Minibinder design against an alphaproteobacterial thioredoxin

A loop tryptophan, just ahead of a Cys-Ser-Thr-Cys motif, was the landmark of the site on this target, a thiol-disulfide isomerase/thioredoxin from Alphaproteobacteria. All complexes described here were modelled, and their binding outcomes were predicted rather than measured.

Target sequence: MDRRTLLLAAATAPWAGAASAFGRPAGPEAVAEALARGDTVLVDFWASWCSTCRSQSRTMEELTAANPAYEGAITFIQVDWDQHGDSDLARRLNVPRRSTLVALKGDQEIGRVIAGTGTSQIQGLLDAALAASAD

Starting 88-residue minibinder: SLEEEIRRLAEYMTDWFINNGYPVFPDFREAVAELLRMFAREGVSVEELKKIFEDTVKENPGKSRDDIMQIFRDEVKERIKEKRRAAQ

In the starting model, the binder surrounded that tryptophan, Trp49, with Phe25 from a loop, Phe28 and Ala31 from helix 2, and Met69 and Gln70 from helix 4. Binder Asp66 hydrogen-bonded to target Ser51 and Thr52, and binder Asp27 paired with target Arg54. The binder's Leu35, Met38, Arg73 and Lys77 met an acidic stretch around target Asp82. Each mutant was made from the best design so far, called the parent, and compared with it.

Ala31→Leu + Met69→Tyr was predicted to impair binding severely. In the parent, both positions lay against target Trp49, with Ala31 also touching target Ser48, whereas the mutant could not be placed with confidence. Larger side chains may have crowded the indole ring, though neither replacement was tested alone.

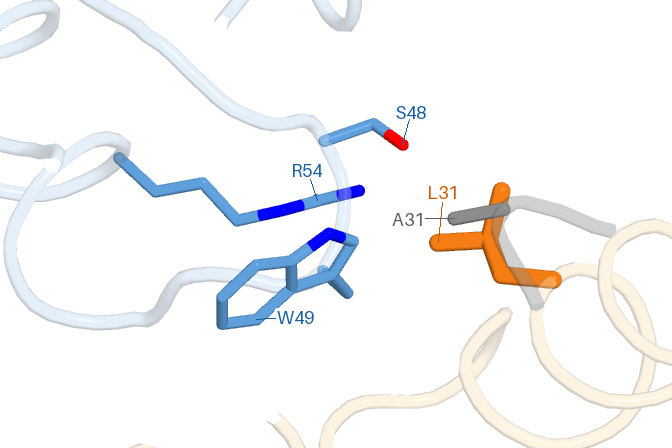
Ala31→Leu is shown with the old side chain in gray, the new one in orange, and target Ser48, Trp49 and Arg54 in blue. Here and below, any dashes link polar atoms that lie close in one sampled model; the text goes by what most predictions agree on, which may be fewer bonds.

With Met38→Ser + Asp66→Tyr, the modelled interaction became much weaker. Met38 had rested on target Asp82 and Gln83, and Asp66 had bonded to the backbone and side chains of target Ser51 and Thr52. No reliable pose emerged for the mutant. A small carboxylate suits the exposed amides and hydroxyls at the start of a helix, a role tyrosine probably could not fill, while serine offered less packing surface than methionine.

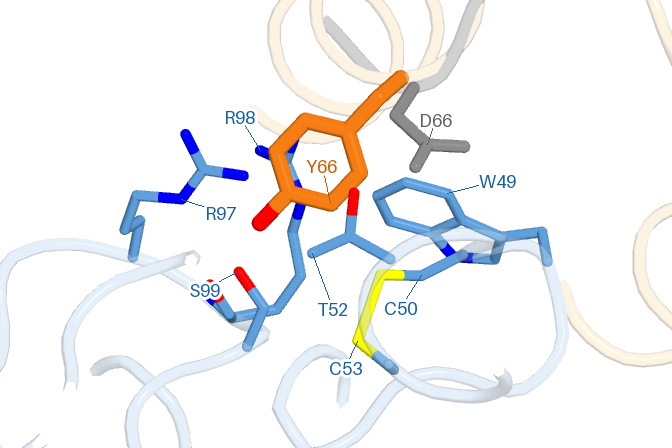
Asp66→Tyr is laid onto the parent's pose near target Trp49, Cys50, Thr52 and Arg98.

Leu35→Lys + Asp66→Gly was predicted to be harmful. The binder adopted a different pose, in which Lys35 lay on target Trp49 instead of leucine's partner, Asp82. The Gly66 backbone bonded to target Gln83, and the aspartate's bonds to target Ser51 and Thr52 were gone. Those bonds may have helped set the binder's orientation, although the new lysine could also have driven the shift.

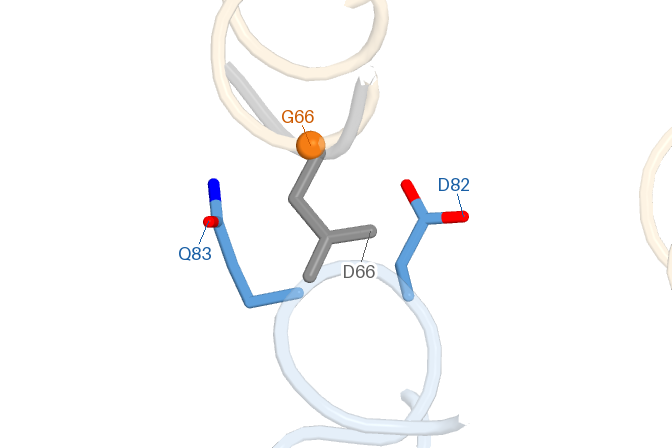
Asp66→Gly appears beside target Asp82 and Gln83, with the parent laid onto the mutant's pose.

Phe28→Gln weakened the modelled interaction greatly. The phenylalanine on helix 2 had packed against target Trp49, and with glutamine there the binder found no dependable placement. Since this was a lone replacement, it suggested that the tryptophan needed a nonpolar, perhaps aromatic, neighbour here that a flexible amide could not imitate.

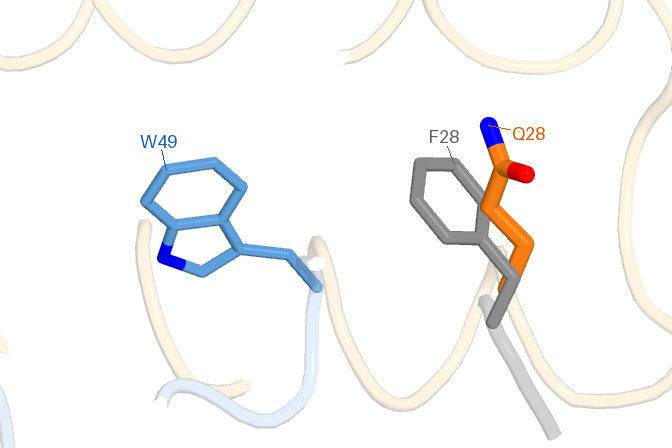
Phe28→Gln is shown with target Trp49.

Arg41→Asn + Gln70→Glu was predicted to improve binding, and this mutant became the parent. Position 41 on helix 2 had no lasting contact with the target before or after. Glu70 kept glutamine's packing against target Trp49 and Arg98, turned the hydrogen bond with Arg98 into a salt bridge, and added a hydrogen bond to target Trp81. A complementary charge on a side chain of nearly the same shape was the likely benefit, but a contribution from Asn41 could not be excluded.

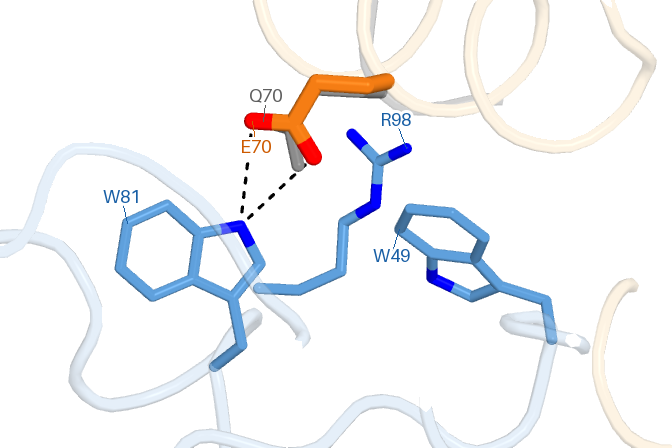
Gln70→Glu is shown among target Trp49, Trp81 and Arg98.

Leu35→Tyr + Glu70→Val was predicted to be very harmful. Leu35 had touched target Asp82, and Glu70 had linked target Trp81 and Arg98. The mutant's pose was too uncertain to read, but valine could supply neither of the glutamate's polar bonds, and tyrosine may have been too bulky at position 35.

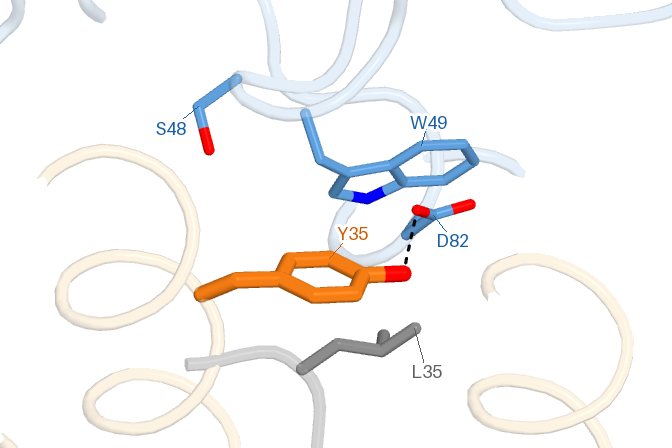
Leu35→Tyr is drawn with target Ser48, Trp49 and Asp82.

Glu70→Leu + Arg73→Asn made the modelled interaction far weaker. In the parent, these helix 4 residues formed salt bridges with target Arg98 and Asp82 respectively, and Arg73 also lay against target Trp81 and bonded to its backbone. The mutant gave no convincing complex, plausibly because both complementary charges had been removed together.

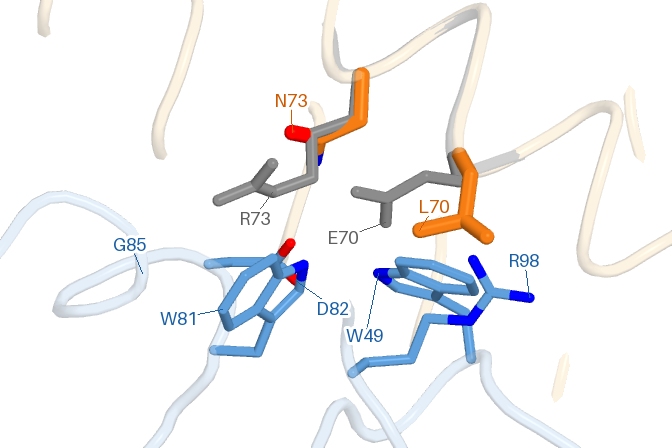
Glu70→Leu + Arg73→Asn is laid onto the parent's pose near target Trp49, Trp81, Asp82 and Arg98.

Phe25→Met + Ala31→Met was predicted to impair binding sharply. The Phe25 ring had spanned target Trp49, Ser51 and Arg54, while Ala31 sat close to target Ser48 and Trp49. The mutant's placement was unresolved. Losing a flat ring, lengthening a closely packed side chain, or both could have spoiled the fit.

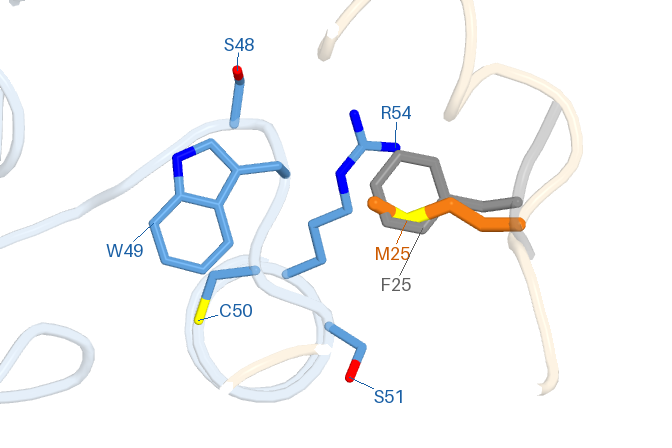
Phe25→Met is shown near target Trp49, Ser51 and Arg54.

After Met38→Leu + Arg65→Gln, the modelled interaction was weaker. Leu38 preserved methionine's contact with target Asp82. On helix 4, however, Arg65 had hydrogen-bonded to target Ser51 and the Trp49 backbone, and glutamine only grazed them. Binder Phe28 also lost its packing against Trp49, so a looser hold on the tryptophan loop seemed the likelier cause.

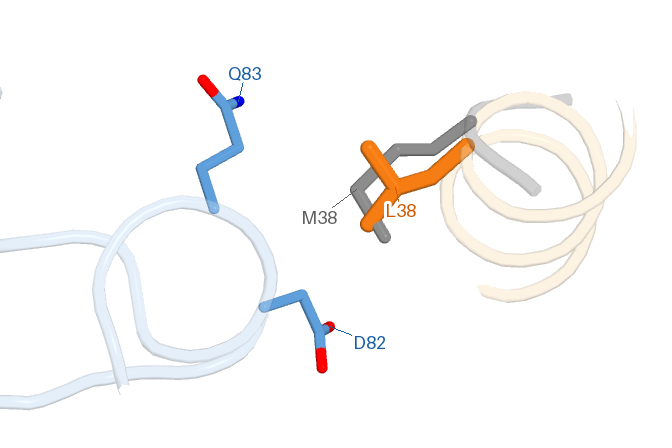
Met38→Leu appears next to target Asp82 and Gln83.

Phe25→Arg + Ala31→Leu was predicted to be highly harmful. Both original residues had bordered target Trp49, and no trustworthy pose was found without them. Arginine would have brought a positive charge near target Arg54, and leucine again asked for more room than position 31 appeared to have.

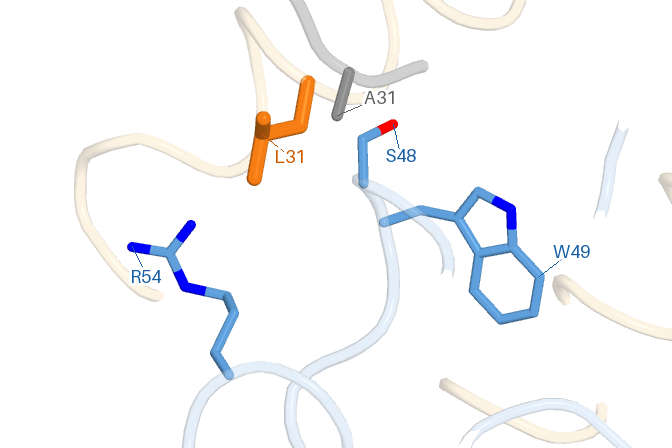
Ala31→Leu is drawn beside target Ser48, Trp49 and Arg54.

Phe25→Thr + Glu34→Asn left the modelled interaction much weaker. Threonine merely brushed target Arg54 and gave up the ring's packing against target Trp49 and Ser51. Position 34 on helix 2 went from a marginal touch on target Ser48 to no steady contact. The greater loss of contact was at position 25, where threonine was probably too small to cover the surface.

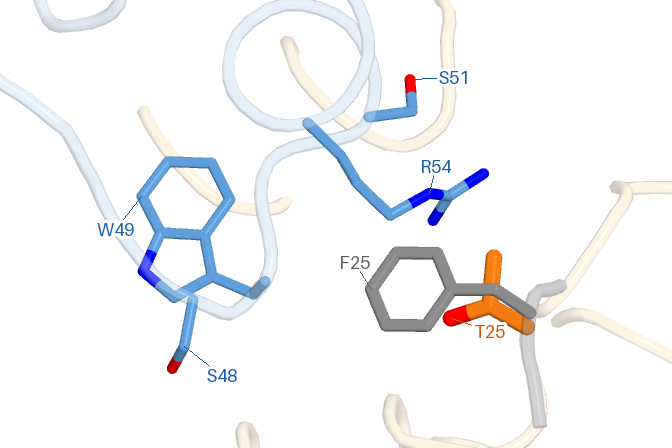
Phe25→Thr is shown with target Ser48, Trp49, Ser51 and Arg54.

Ala31→Gln + Met38→His was predicted to impair binding heavily. The parent's alanine had fitted against target Ser48 and Trp49, and its methionine against target Asp82, but the mutant could not be positioned reliably. Leucine, methionine and glutamine at position 31 had now all accompanied large losses. That pointed to a size limit, although each had come with a second replacement.

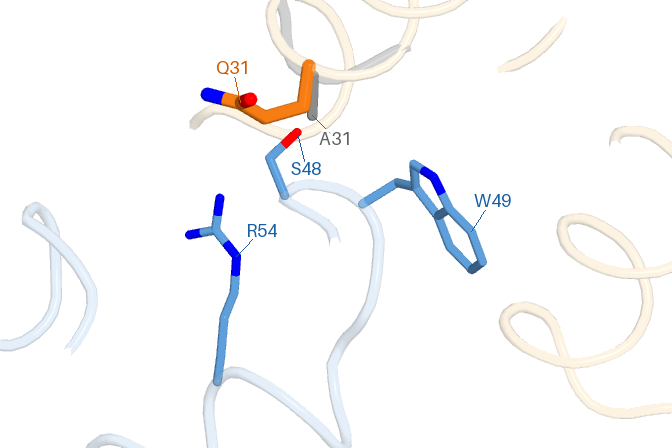
Ala31→Gln is laid onto the parent's pose beside target Ser48, Trp49 and Arg54.

With Glu34→Lys, the modelled interaction became stronger, and the replacement was carried forward. Where glutamate had only skimmed target Ser48, lysine formed a salt bridge with Asp80 on a target strand. Binder Met38 also regained contact with target Gln83. The gain belonged to this replacement alone, most likely because it exchanged a negative charge for a positive one beside the target's acidic stretch.

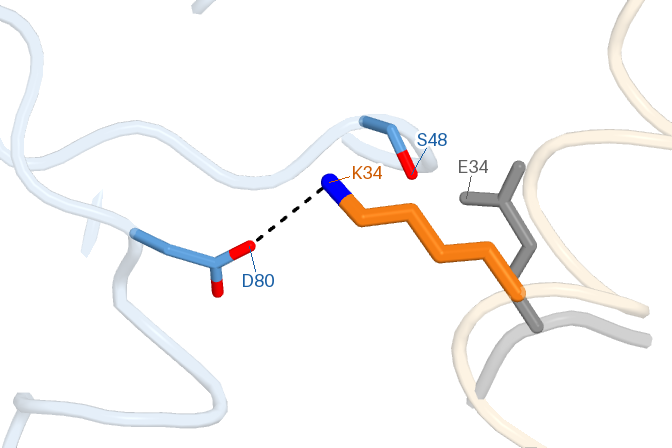
Glu34→Lys is shown with target Ser48 and Asp80.

Met38→Lys + Arg73→Asn was predicted to be strongly harmful. Lys38 still touched target Asp82 but no longer Gln83. Asn73 made a hydrogen bond to Asp82 in place of arginine's salt bridge and lost the contacts with target Trp81, while binder Glu70 came away from target Trp49. The new lysine formed no salt bridge, suggesting that positive charge near this patch helped only with the proper position and reach.

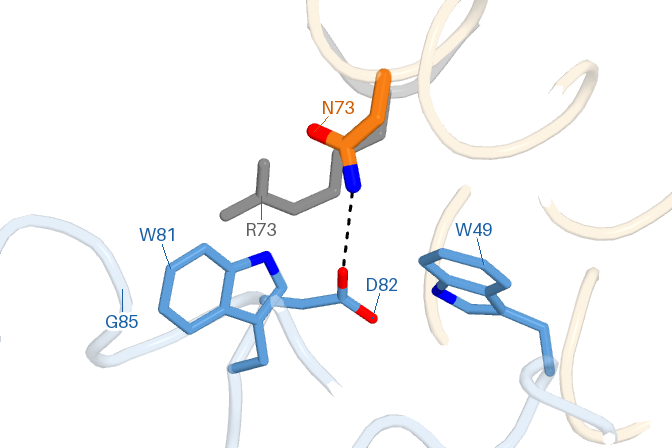
Arg73→Asn appears with target Trp49, Trp81, Asp82 and Gly85.

Phe25→Leu + Arg65→His greatly weakened the modelled interaction. Leu25 lay against target Ser51 and Arg54 but lacked phenylalanine's contact with Trp49. His65 scarcely reached Ser51 and made neither of arginine's hydrogen bonds. Binder Asp66 gained bonds to target Ser51 and Thr52, which apparently could not make up for both replaced positions letting go of the tryptophan.

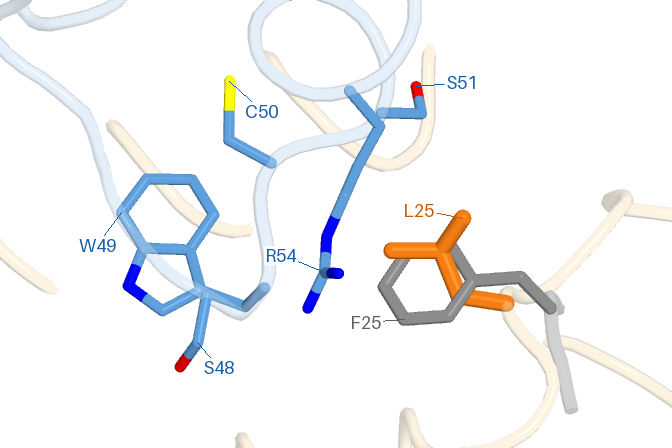
Phe25→Leu is drawn near target Trp49, Ser51 and Arg54.

Ala31→Gly + Asp74→Arg was predicted to be helpful, and both replacements entered the parent. Gly31 exchanged alanine's packing for a backbone hydrogen bond to target Ser48. On helix 4, Arg74 lightly touched target Trp81, where aspartate had made no steady contact. Binder Phe25 gained packing and Asp66 a hydrogen bond at target Ser51. Meanwhile, binder Arg65 and Arg73 lost their bonds to the target backbone, and Glu70 its packing against target Trp49. Glycine may have allowed a closer approach, and arginine may have suited the nearby acidic surface, but these mixed contacts did not fully explain the gain.

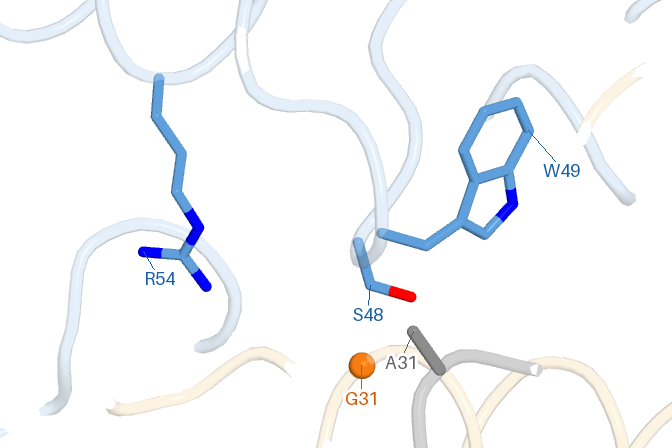
Ala31→Gly is shown beside target Ser48, Trp49 and Arg54.

Lys34→Tyr + Met69→Tyr was predicted to impair binding severely. Lys34 had paired with target Asp80 and Met69 had lain against target Trp49, while the mutant had no credible pose. Tyrosine could not keep the salt bridge at position 34, and at position 69 its rigid ring may have fitted less well than flexible methionine.

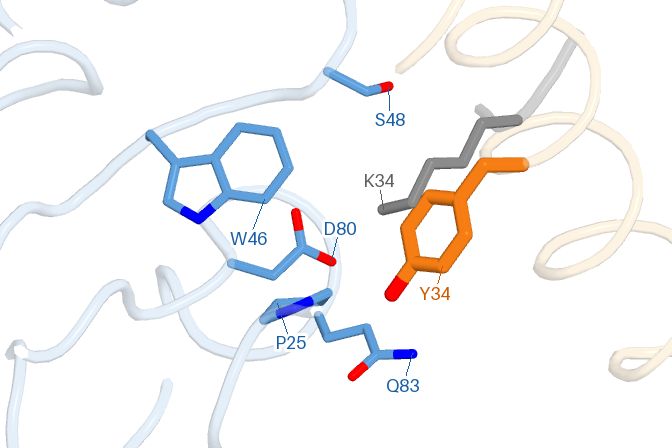
Lys34→Tyr is drawn with target Trp46, Ser48, Asp80 and Gln83.

The best design carried Ala31→Gly + Glu34→Lys + Arg41→Asn + Gln70→Glu + Asp74→Arg. It was predicted to bind far better than the starting design, and its interface was modelled with confidence.

Final sequence: SLEEEIRRLAEYMTDWFINNGYPVFPDFREGVAKLLRMFANEGVSVEELKKIFEDTVKENPGKSRDDIMEIFRREVKERIKEKRRAAQ

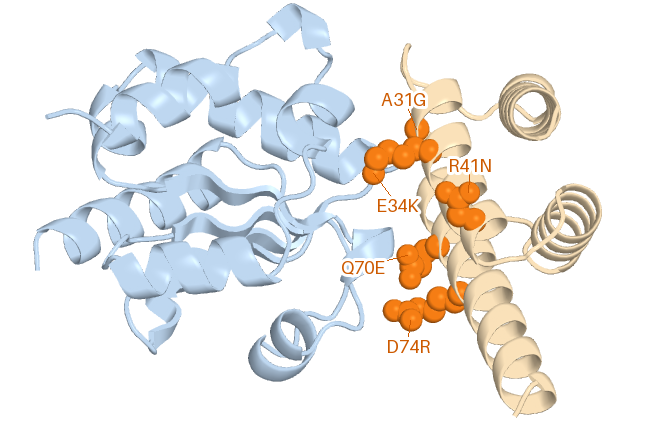
The whole final complex is shown with the target in pale blue, the binder in pale orange, and the side chains that differ from the start as orange spheres.

Overall, the predictions favored a close, nonpolar enclosure of target Trp49 by binder Phe25, Phe28, Leu35 and Met69, with glycine or alanine at position 31 and Met38 resting on target Asp82 and Gln83. Around this core they favored matched charges: binder Lys34 and Arg73 opposite target Asp80 and Asp82, binder Glu70 and Asp67 opposite target Arg98, and binder Asp27 opposite target Arg54. Near target Ser51, the preferred hydrogen-bonding partners were the binder's long Arg65 and short Asp66. Only positions 28 and 34 were tested singly, so the other preferences rested on paired replacements or on modelled contacts alone. Within that limit, the predictions argued against removing the rings at binder positions 25 and 28, enlarging 31, placing tyrosine at 35 or 69, and giving up the charged side chains at 34, 65, 66, 70 and 73.